# Nanobody variants against a putative pterin-4-alpha-carbinolamine dehydratase

Target, a bacterial putative pterin-4-alpha-carbinolamine dehydratase: MEKLRKEEAQDLIKRLKNWKLQDEQISAQWQFTDFTEAMVFINKVAILAERHGHHPEIFNVYNRVRLTLTTHDAGGLTQKDFDLAMAIDELLS

Starting nanobody (both chains numbered sequentially): EVQLVESGGGLVQPGGSLRLSCAASGFTLTSFVTYWVRQAPGKGLEWVSEIGPFPGGTNYADSVEGRFTISRDNAKNTLYLQMNSLRPEDTAVYYCAKGDFFRTDRKLESLSRGQGTLVTVSS

Predicted structure:
Amino acid sequence: MEKLRKEEAQDLIKRLKNWKLQDEQISAQWQFTDFTEAMVFINKVAILAERHGHHPEIFNVYNRVRLTLTTHDAGGLTQKDFDLAMAIDELLS
Amino acid sequence: EVQLVESGGGLVQPGGSLRLSCAASGFTLTSFVTYWVRQAPGKGLEWVSEIGPFPGGTNYADSVEGRFTISRDNAKNTLYLQMNSLRPEDTAVYYCAKGDFFRTDRKLESLSRGQGTLVTVSS
């Protein structure tokens, strides 16, 4: 999978609702009403990650979740990062 | 920059209905818990309702449960409060407010909120 150009990544980030681009990564964060909802979200993300063959860094404390995506083998962002981020956004639409 | 703009308040008779709106910008409603809070004349802020990133993640104060419904339109990034069977004690300035990812306390006074919209329930 080939690393995206800066301009390509900047265009793709505009199509996402909850994500920020920084340092060859994209990340997003959410606050849920409680821990149970946060864990439901994390498990739904896990299902998508397995389906896509691509996995985020997951940070969680109580009702807060932050996801970070990058493609380590490419040394930066690839289309896989944005495809998964878009699918994750759709979980909450 | 985070902005929240409430609208839809007004004068209504007891038993009536109103729908409040809150246009949000600078953040996505599906990323944070958002709230309706209210302040009756001479009183402190009172939590009314909340909705989390999942649409079914709603909670209500006992005093409004069954009468008020929180909802949102994700495409418009707008939060709503449908208020039915209004009572004189519902008279207040209503605010929408955003949760803070890095805060663990639930102090209502510290939440980002809009200017408010006045609801008066009176004969």
């Amino acid at each position: 999978m080939e690393k995206l150009r800066k301009e390509e990544a900047q265009d793709l980030i505009k199509r996402l609702k909850n994500w920020k681009l920084q340092d060859e990564q994209i990340s997003a964060q959410w606050q849920f009403t409680d821990f149970t909802e946060a864990m439901v979200f994390i498990n739904k993300v896990a299902i998508l990650a397995e389906r896509h063959g691509h996995h985020p860094e997951i940070f969680n404390v109580y009702n807060r979740v932050r996801l970070t995506l990058t493609t380590h083998d490419a040394g930066g962002l690839t289309q896989k990062d944005f495809d998964l981020a878009m699918a994750i956004d759709e979980l909450l639409s | 920059e985070v902005q929240l703009v409430e609208s839809g308040g007004g004068l209504v008779q007891p038993g009536g209905s109103l729908r409040l709106s809150c246009a949000a910008s600078g953040f996505t409603l599906t990323s944070f818990v958002t709230y309706w809070v209210r302040q009756a004349p001479g009183k402190g802020l009172e939590w009314v309702s909340e909705i989390g990133p999942f649409p079914g993640g709603t909670n209500y104060a006992d005093s409004v449960e069954g009468r008020f419904t929180i909802s949102r339109d994700n495409a418009k990034n707008t939060l709503y409060l449908q208020m039915n069977s209004l009572r004189p004690e519902d008279t207040a300035v209503y605010y929408c407010a955003k949760g803070d990812f890095f805060r663990t306390d639930r102090k209502l006074e510290s939440l980002s909120r809009g200017q408010g919209t006045l609801v008066t329930v009176s004969s």

All structures and binding effects here came from computation, and none was measured.

## Step 1: G57S

Binder G57, in CDR2, had no contacts to assign, because the starting nanobody could not be placed reliably on the target. With serine there, the modelled interaction got much stronger, and this variant became the template, the running best on which further edits were made.

S57 hydrogen-bonded to target T33 and E37. Its hydroxyl probably anchored the loop, and replacing a flexible glycine may also have helped.

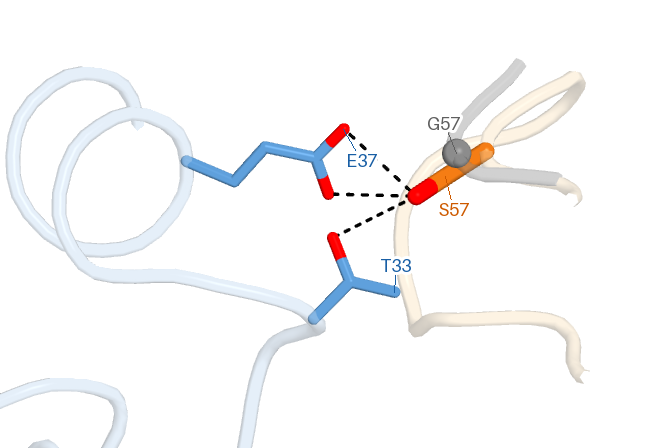
G57S beside target T33 and E37, with the old side chain gray, the new one orange and target residues blue. These views use one predicted model apiece and draw its polar contacts as dashes; the text goes by what most predictions agree on, which may be fewer bonds.

## Step 2: T28S

In CDR1, binder T28 only grazed target K17 and N18. Serine outperformed it in silico and was kept. S28 made no consistent target contact in this model, so the contacts did not explain why removing a methyl group helped.

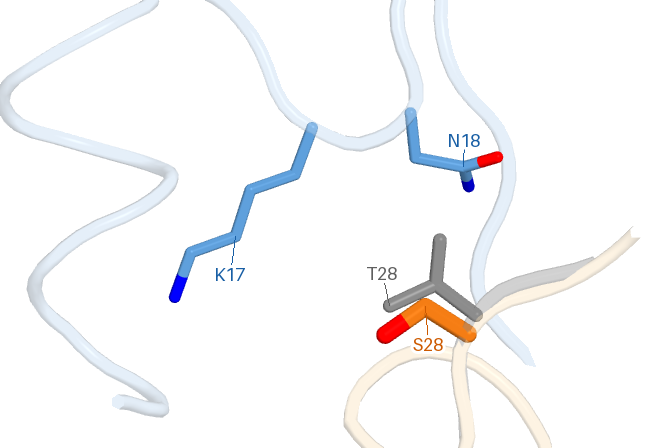
T28S with target K17 and N18.

## Step 3: V33Q

Binder V33, in CDR1, formed a backbone-to-backbone hydrogen bond with target Q31 and rested against target Q31 and F32. Glutamine was predicted to destabilize the complex severely, so valine stayed.

Q33 retained those contacts and added packing and hydrogen bonds with target T33. Fitting a long polar side chain here may have cost more than the new bonds repaid.

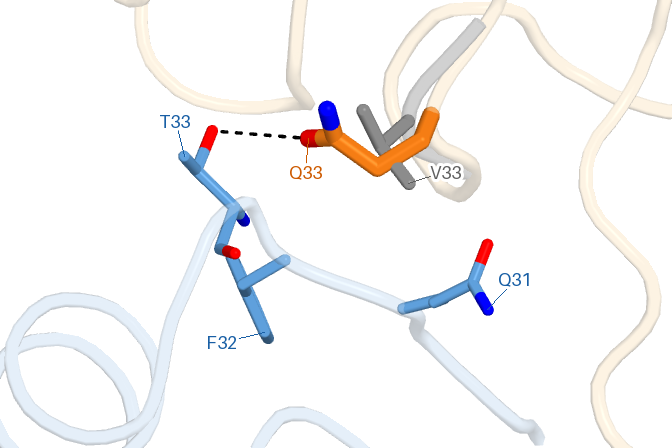
V33Q with target Q31, F32 and T33.

## Step 4: T104W

The binder's CDR3 residue T104 had only marginal contact with target R64. Tryptophan left the modelled interaction essentially unchanged and was not adopted. Even this large ring merely brushed R64, suggesting that the position lay outside the main interface.

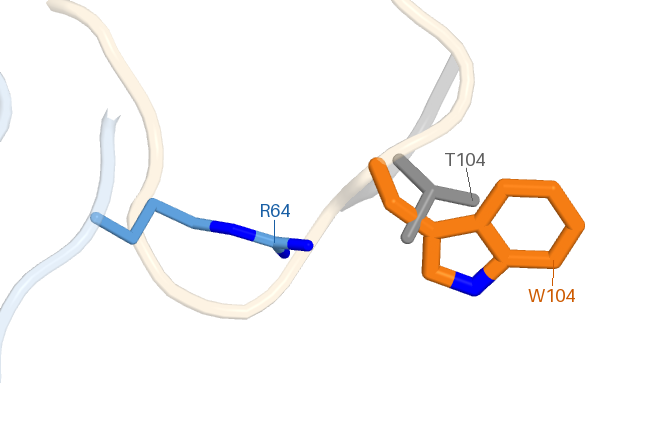
T104W with target R64.

## Step 5: S57N

Binder S57 was hydrogen-bonded to target T33 and E37. The asparagine variant underperformed in silico and was dropped.

N57 kept both partners and also leaned on E37. Elsewhere, binder V33 reached target T33 and the binder's F54 backbone bonded to target E37, but binder R103 lost its backbone hydrogen bond to target R64. The larger side chain may have shifted the binder at CDR3's expense.

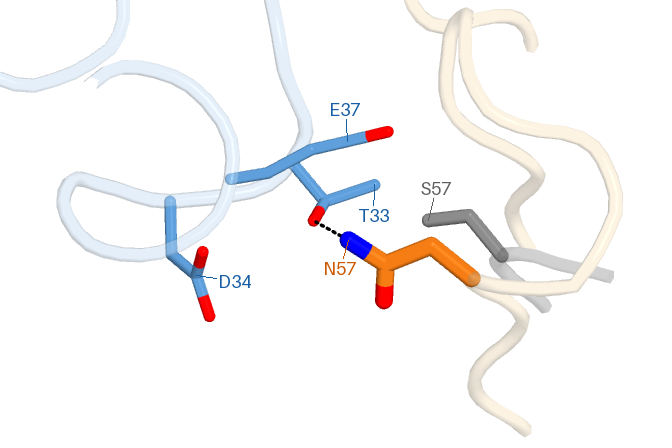
S57N with target T33, D34 and E37.

## Step 6: V33I

This edit added a carbon to binder V33, which sat against target Q31 and F32. Predicted stability was about the same, and the template kept valine.

I33 preserved the backbone bond to target Q31 while trading contact with target F32 for T33. A similarly branched, nonpolar side chain apparently served equally well.

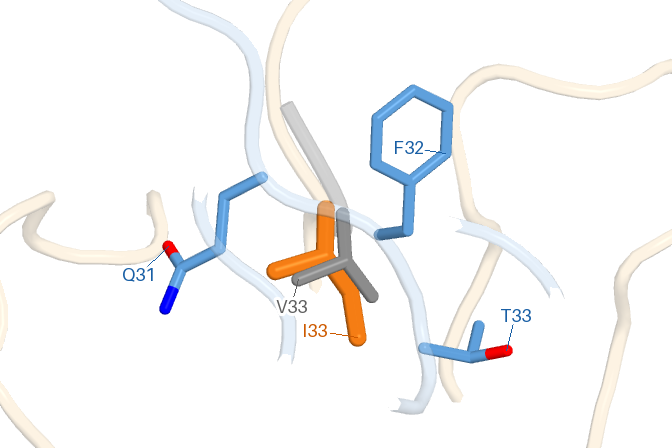
V33I with target Q31, F32 and T33.

## Step 7: G52T

Binder G52, in CDR2, lay just within reach of target T33. Threonine made the modelled interaction far weaker and was rejected.

The variant had no dependable binding orientation, leaving no contacts to interpret. The loop may need glycine's small size or its unusual backbone angles.

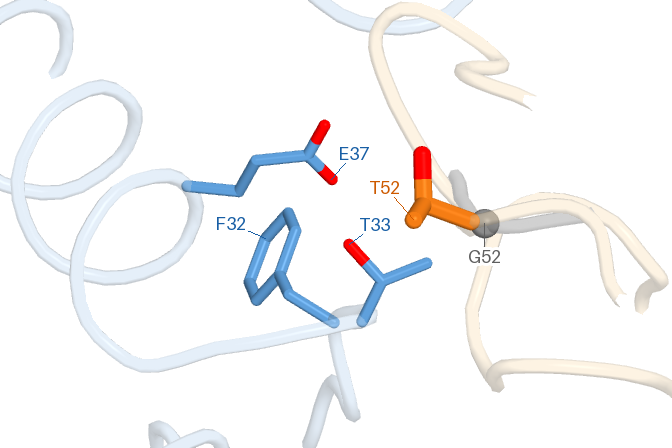
G52T overlaid on the template's pose, with target F32, T33 and E37.

## Step 8: S31A+F101W

Binder S31, in CDR1, hydrogen-bonded to target N18, touched W30 and paired backbones with Q31. Binder F101, in CDR3, lay against target Q29, F59, R64 and V65. Together the edits underperformed in silico, and neither was kept.

A31 retained only the backbone pairing. W101 kept the phenylalanine's partners, adding target R66 and a backbone hydrogen bond to R64. Either the lost serine contacts or the bulkier ring could have been responsible.

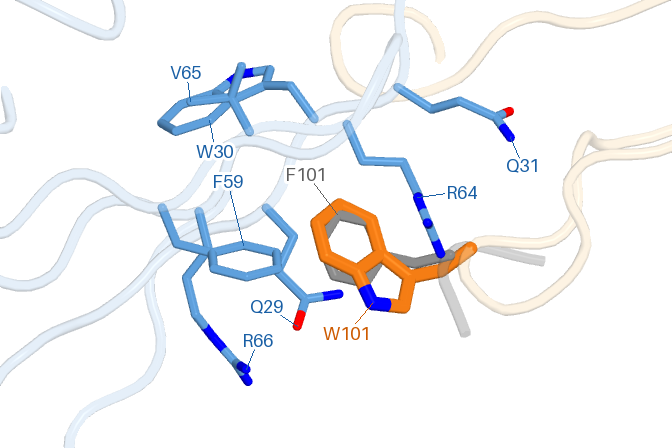
F101W with target Q29, F59, R64, V65, R66 and nearby residues.

## Step 9: G99E

In CDR3, binder G99 made only faint contact with target Q31. Glutamate was predicted to stabilize the complex and joined the template.

E99 still only skimmed Q31. Meanwhile target T33 gained packing from binder V33 and lost its hydrogen bond with binder S57. These contacts offered no clear explanation, though the loops may have settled differently.

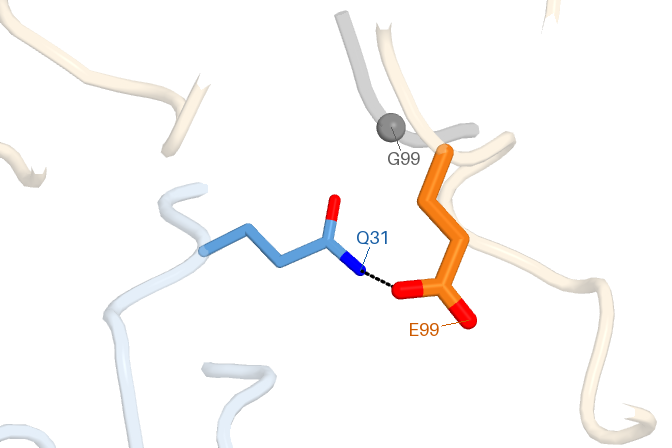
G99E with target Q31.

## Step 10: P53V+S57H

Both edits fell in CDR2, where binder P53 nestled against target Q31, F32 and L92, and binder S57 bonded to target E37. The modelled interaction became much weaker, so the template stood.

V53 lost target Q31, and binder E50 lost target T33, although H57 both bonded to and pressed against E37. Losing proline's rigidity, crowding position 57, or both may have distorted the loop.

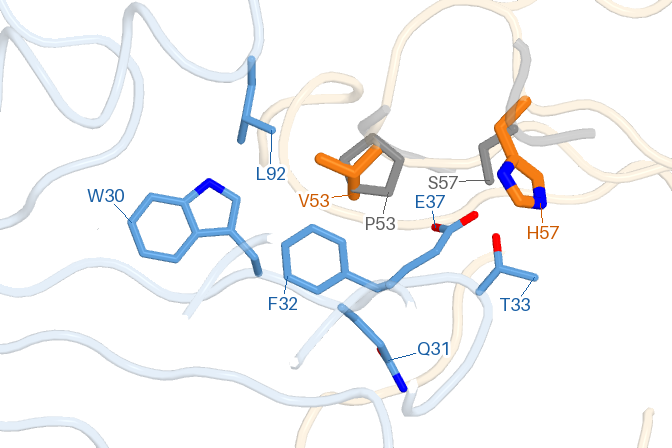
P53V+S57H with target W30, Q31, F32, T33, E37 and L92.

## Step 11: E50R+E99G

Binder E50, in CDR2, rested on target T33, while binder E99 lightly touched target Q31. This pair was predicted to destabilize the complex, and both glutamates stayed.

R50 and G99 made the same contacts as their predecessors, but binder V33 lost target F32. Undoing step 9 plausibly contributed, while arginine's own effect could not be separated.

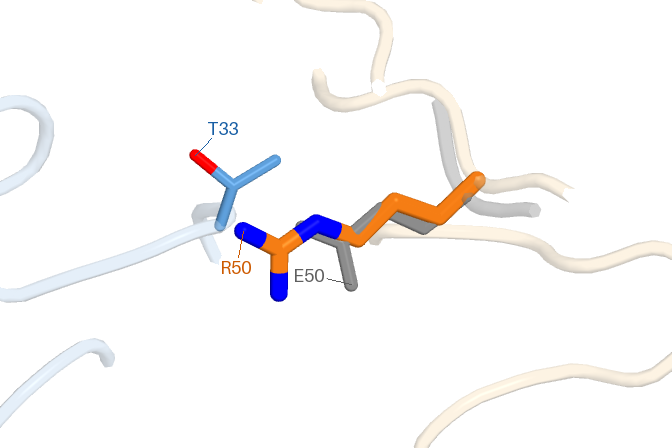
E50R with target T33.

## Step 12: S31A

In this template, binder S31 touched target W30 and paired backbones with target Q31. Alanine performed about equally in silico and was not carried forward.

Both contacts survived, so the hydroxyl seemed dispensable here. That cast suspicion on F101W in step 8, although the serine in that earlier template also had a bond to target N18 to lose.

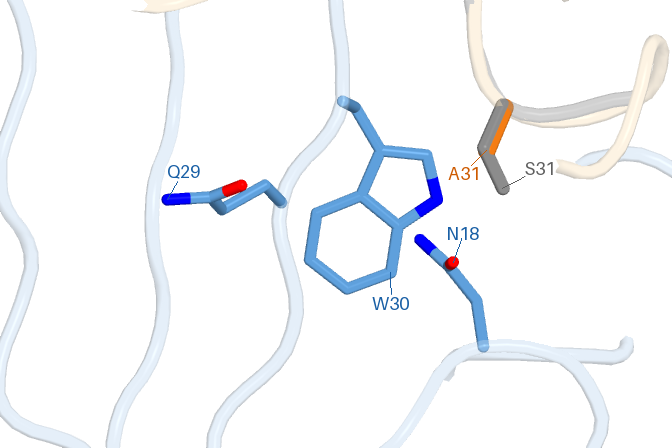
S31A with target N18, Q29 and W30.

## Step 13: S31N+F102D

Binder S31 contacted target W30 and the Q31 backbone, while binder F102, in CDR3, hardly reached target Q29 and R66. The modelled interaction got stronger, and both edits entered the template.

N31 kept serine's contacts, lay against target N18 and added hydrogen bonds to N18, W30 and the Q29 backbone. D102 had no persistent partner. Binder F101 gained target R66, while binder P53 lost target L92. The amide's network was a plausible cause, but replacing a little-used hydrophobic ring could also have helped.

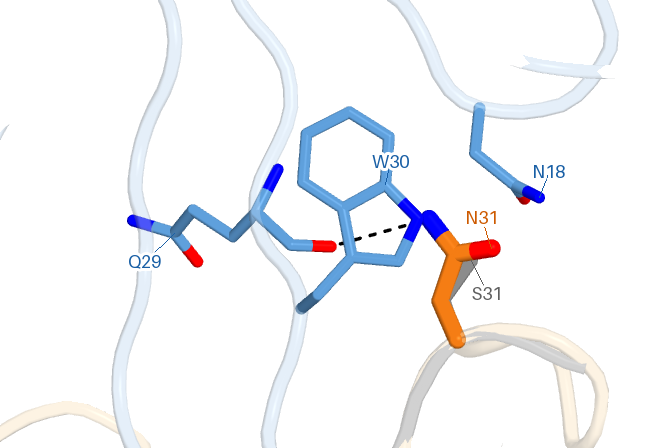
S31N with target N18, Q29 and W30.

## Step 14: F32V+P53D

The binder's F32, in CDR1, covered target Q29 and Q31, and binder P53 met target Q31 and F32. The variant underperformed by a wide margin in silico and was discarded.

It could not be positioned with confidence. Shrinking the aromatic side chain and placing a charge beside the target's phenylalanine were both possible causes.

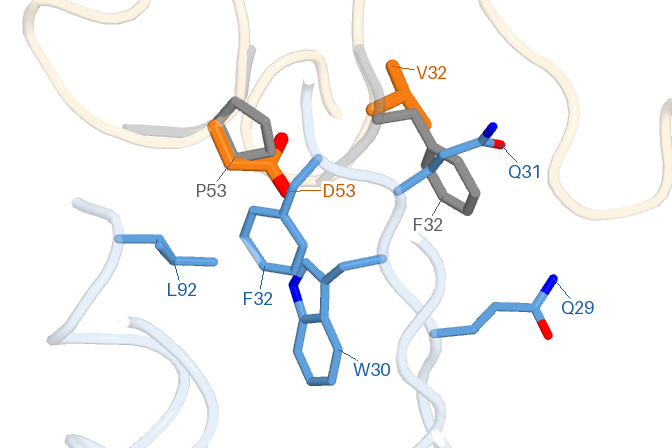
F32V+P53D with target Q29, W30, Q31, F32 and L92.

## Step 15: V33S

Binder V33 now contacted target Q31, F32 and T33. With serine the modelled interaction weakened, so valine remained.

S33 kept the backbone pairing with Q31 and hydrogen-bonded to the target's main chain at Q31, F32 and T33, but the packing disappeared. As with glutamine, polar bonds seemed a poor substitute for a compact nonpolar fit.

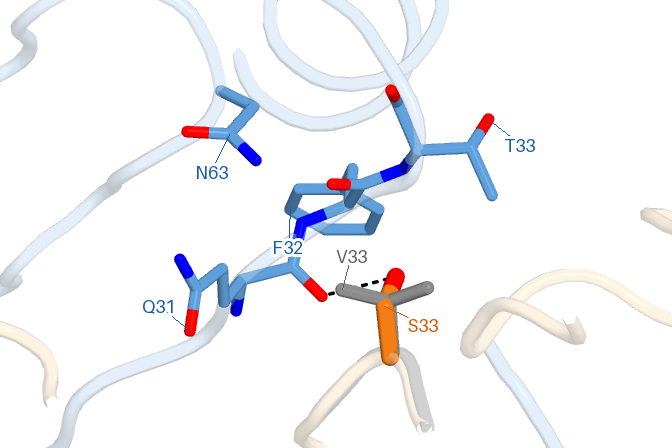
V33S with target Q31, F32, T33 and N63.

## Step 16: F32S+R106I

Binder F32 lay across target Q29 and Q31. Binder R106, in CDR3, leaned on target Y62, near the similarly charged target R64. The pair was predicted to destabilize the complex greatly and was not kept.

S32 scarcely reached Q31, and I106 had no lasting contact. Binder N31 lost its hydrogen bond to target W30, though binder F101 picked up target Q31. Lost packing probably outweighed any relief of charge repulsion, but neither edit was tested alone.

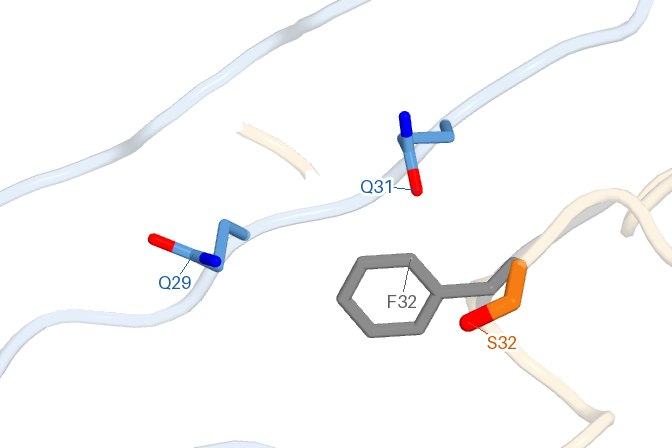
F32S with target Q29 and Q31.

## The final design and what the target wants

The best design carried T28S+S31N+G57S+G99E+F102D and far outperformed the start in silico: EVQLVESGGGLVQPGGSLRLSCAASGFSLTNFVTYWVRQAPGKGLEWVSEIGPFPGSTNYADSVEGRFTISRDNAKNTLYLQMNSLRPEDTAVYYCAKEDFDRTDRKLESLSRGQGTLVTVSS

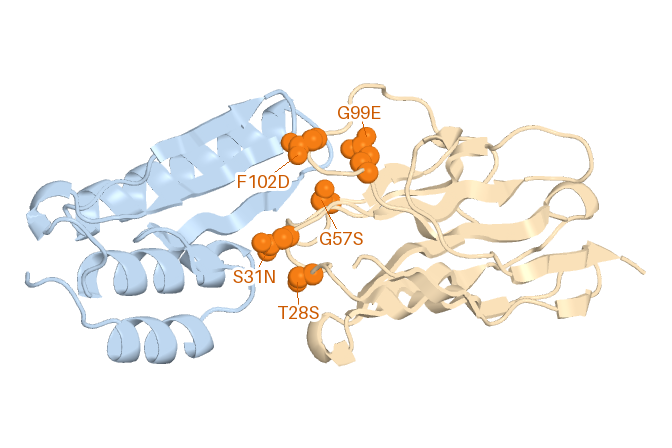
The final complex, with the target pale blue, the binder pale orange and side chains that differ from the start as orange spheres.

Its confidently predicted interface centred on the target's Q29–Q31 strand and the adjoining F32 and T33. In binder CDR1, the predictions favored backbone pairing from positions 31 and 33 to target Q31, with valine or isoleucine at 33. They also favored an aromatic ring at 32 and asparagine at 31, though both were judged only through paired edits. In the final model, binder S28 hydrogen-bonded to target N18, and binder E99 to target Q31.

In CDR2, the predictions favored glycine at 52, a small hydroxyl at 57 facing target E37, and probably proline at 53. Binder F54, never edited, covered target F32 and the helical residues E37, V40, F41, K44 and L92. In CDR3, binder F101 supplied an aromatic ring against target Q29, F59 and R64–R66, while binder R106 met target Y62.

The predictions disfavored polar residues at binder position 33, threonine at 52, larger side chains at 57, and every pair that replaced binder F32 or P53. Overall, they favored snug packing around the backbone pairing, and extra hydrogen bonds did not reliably compensate for disturbing it.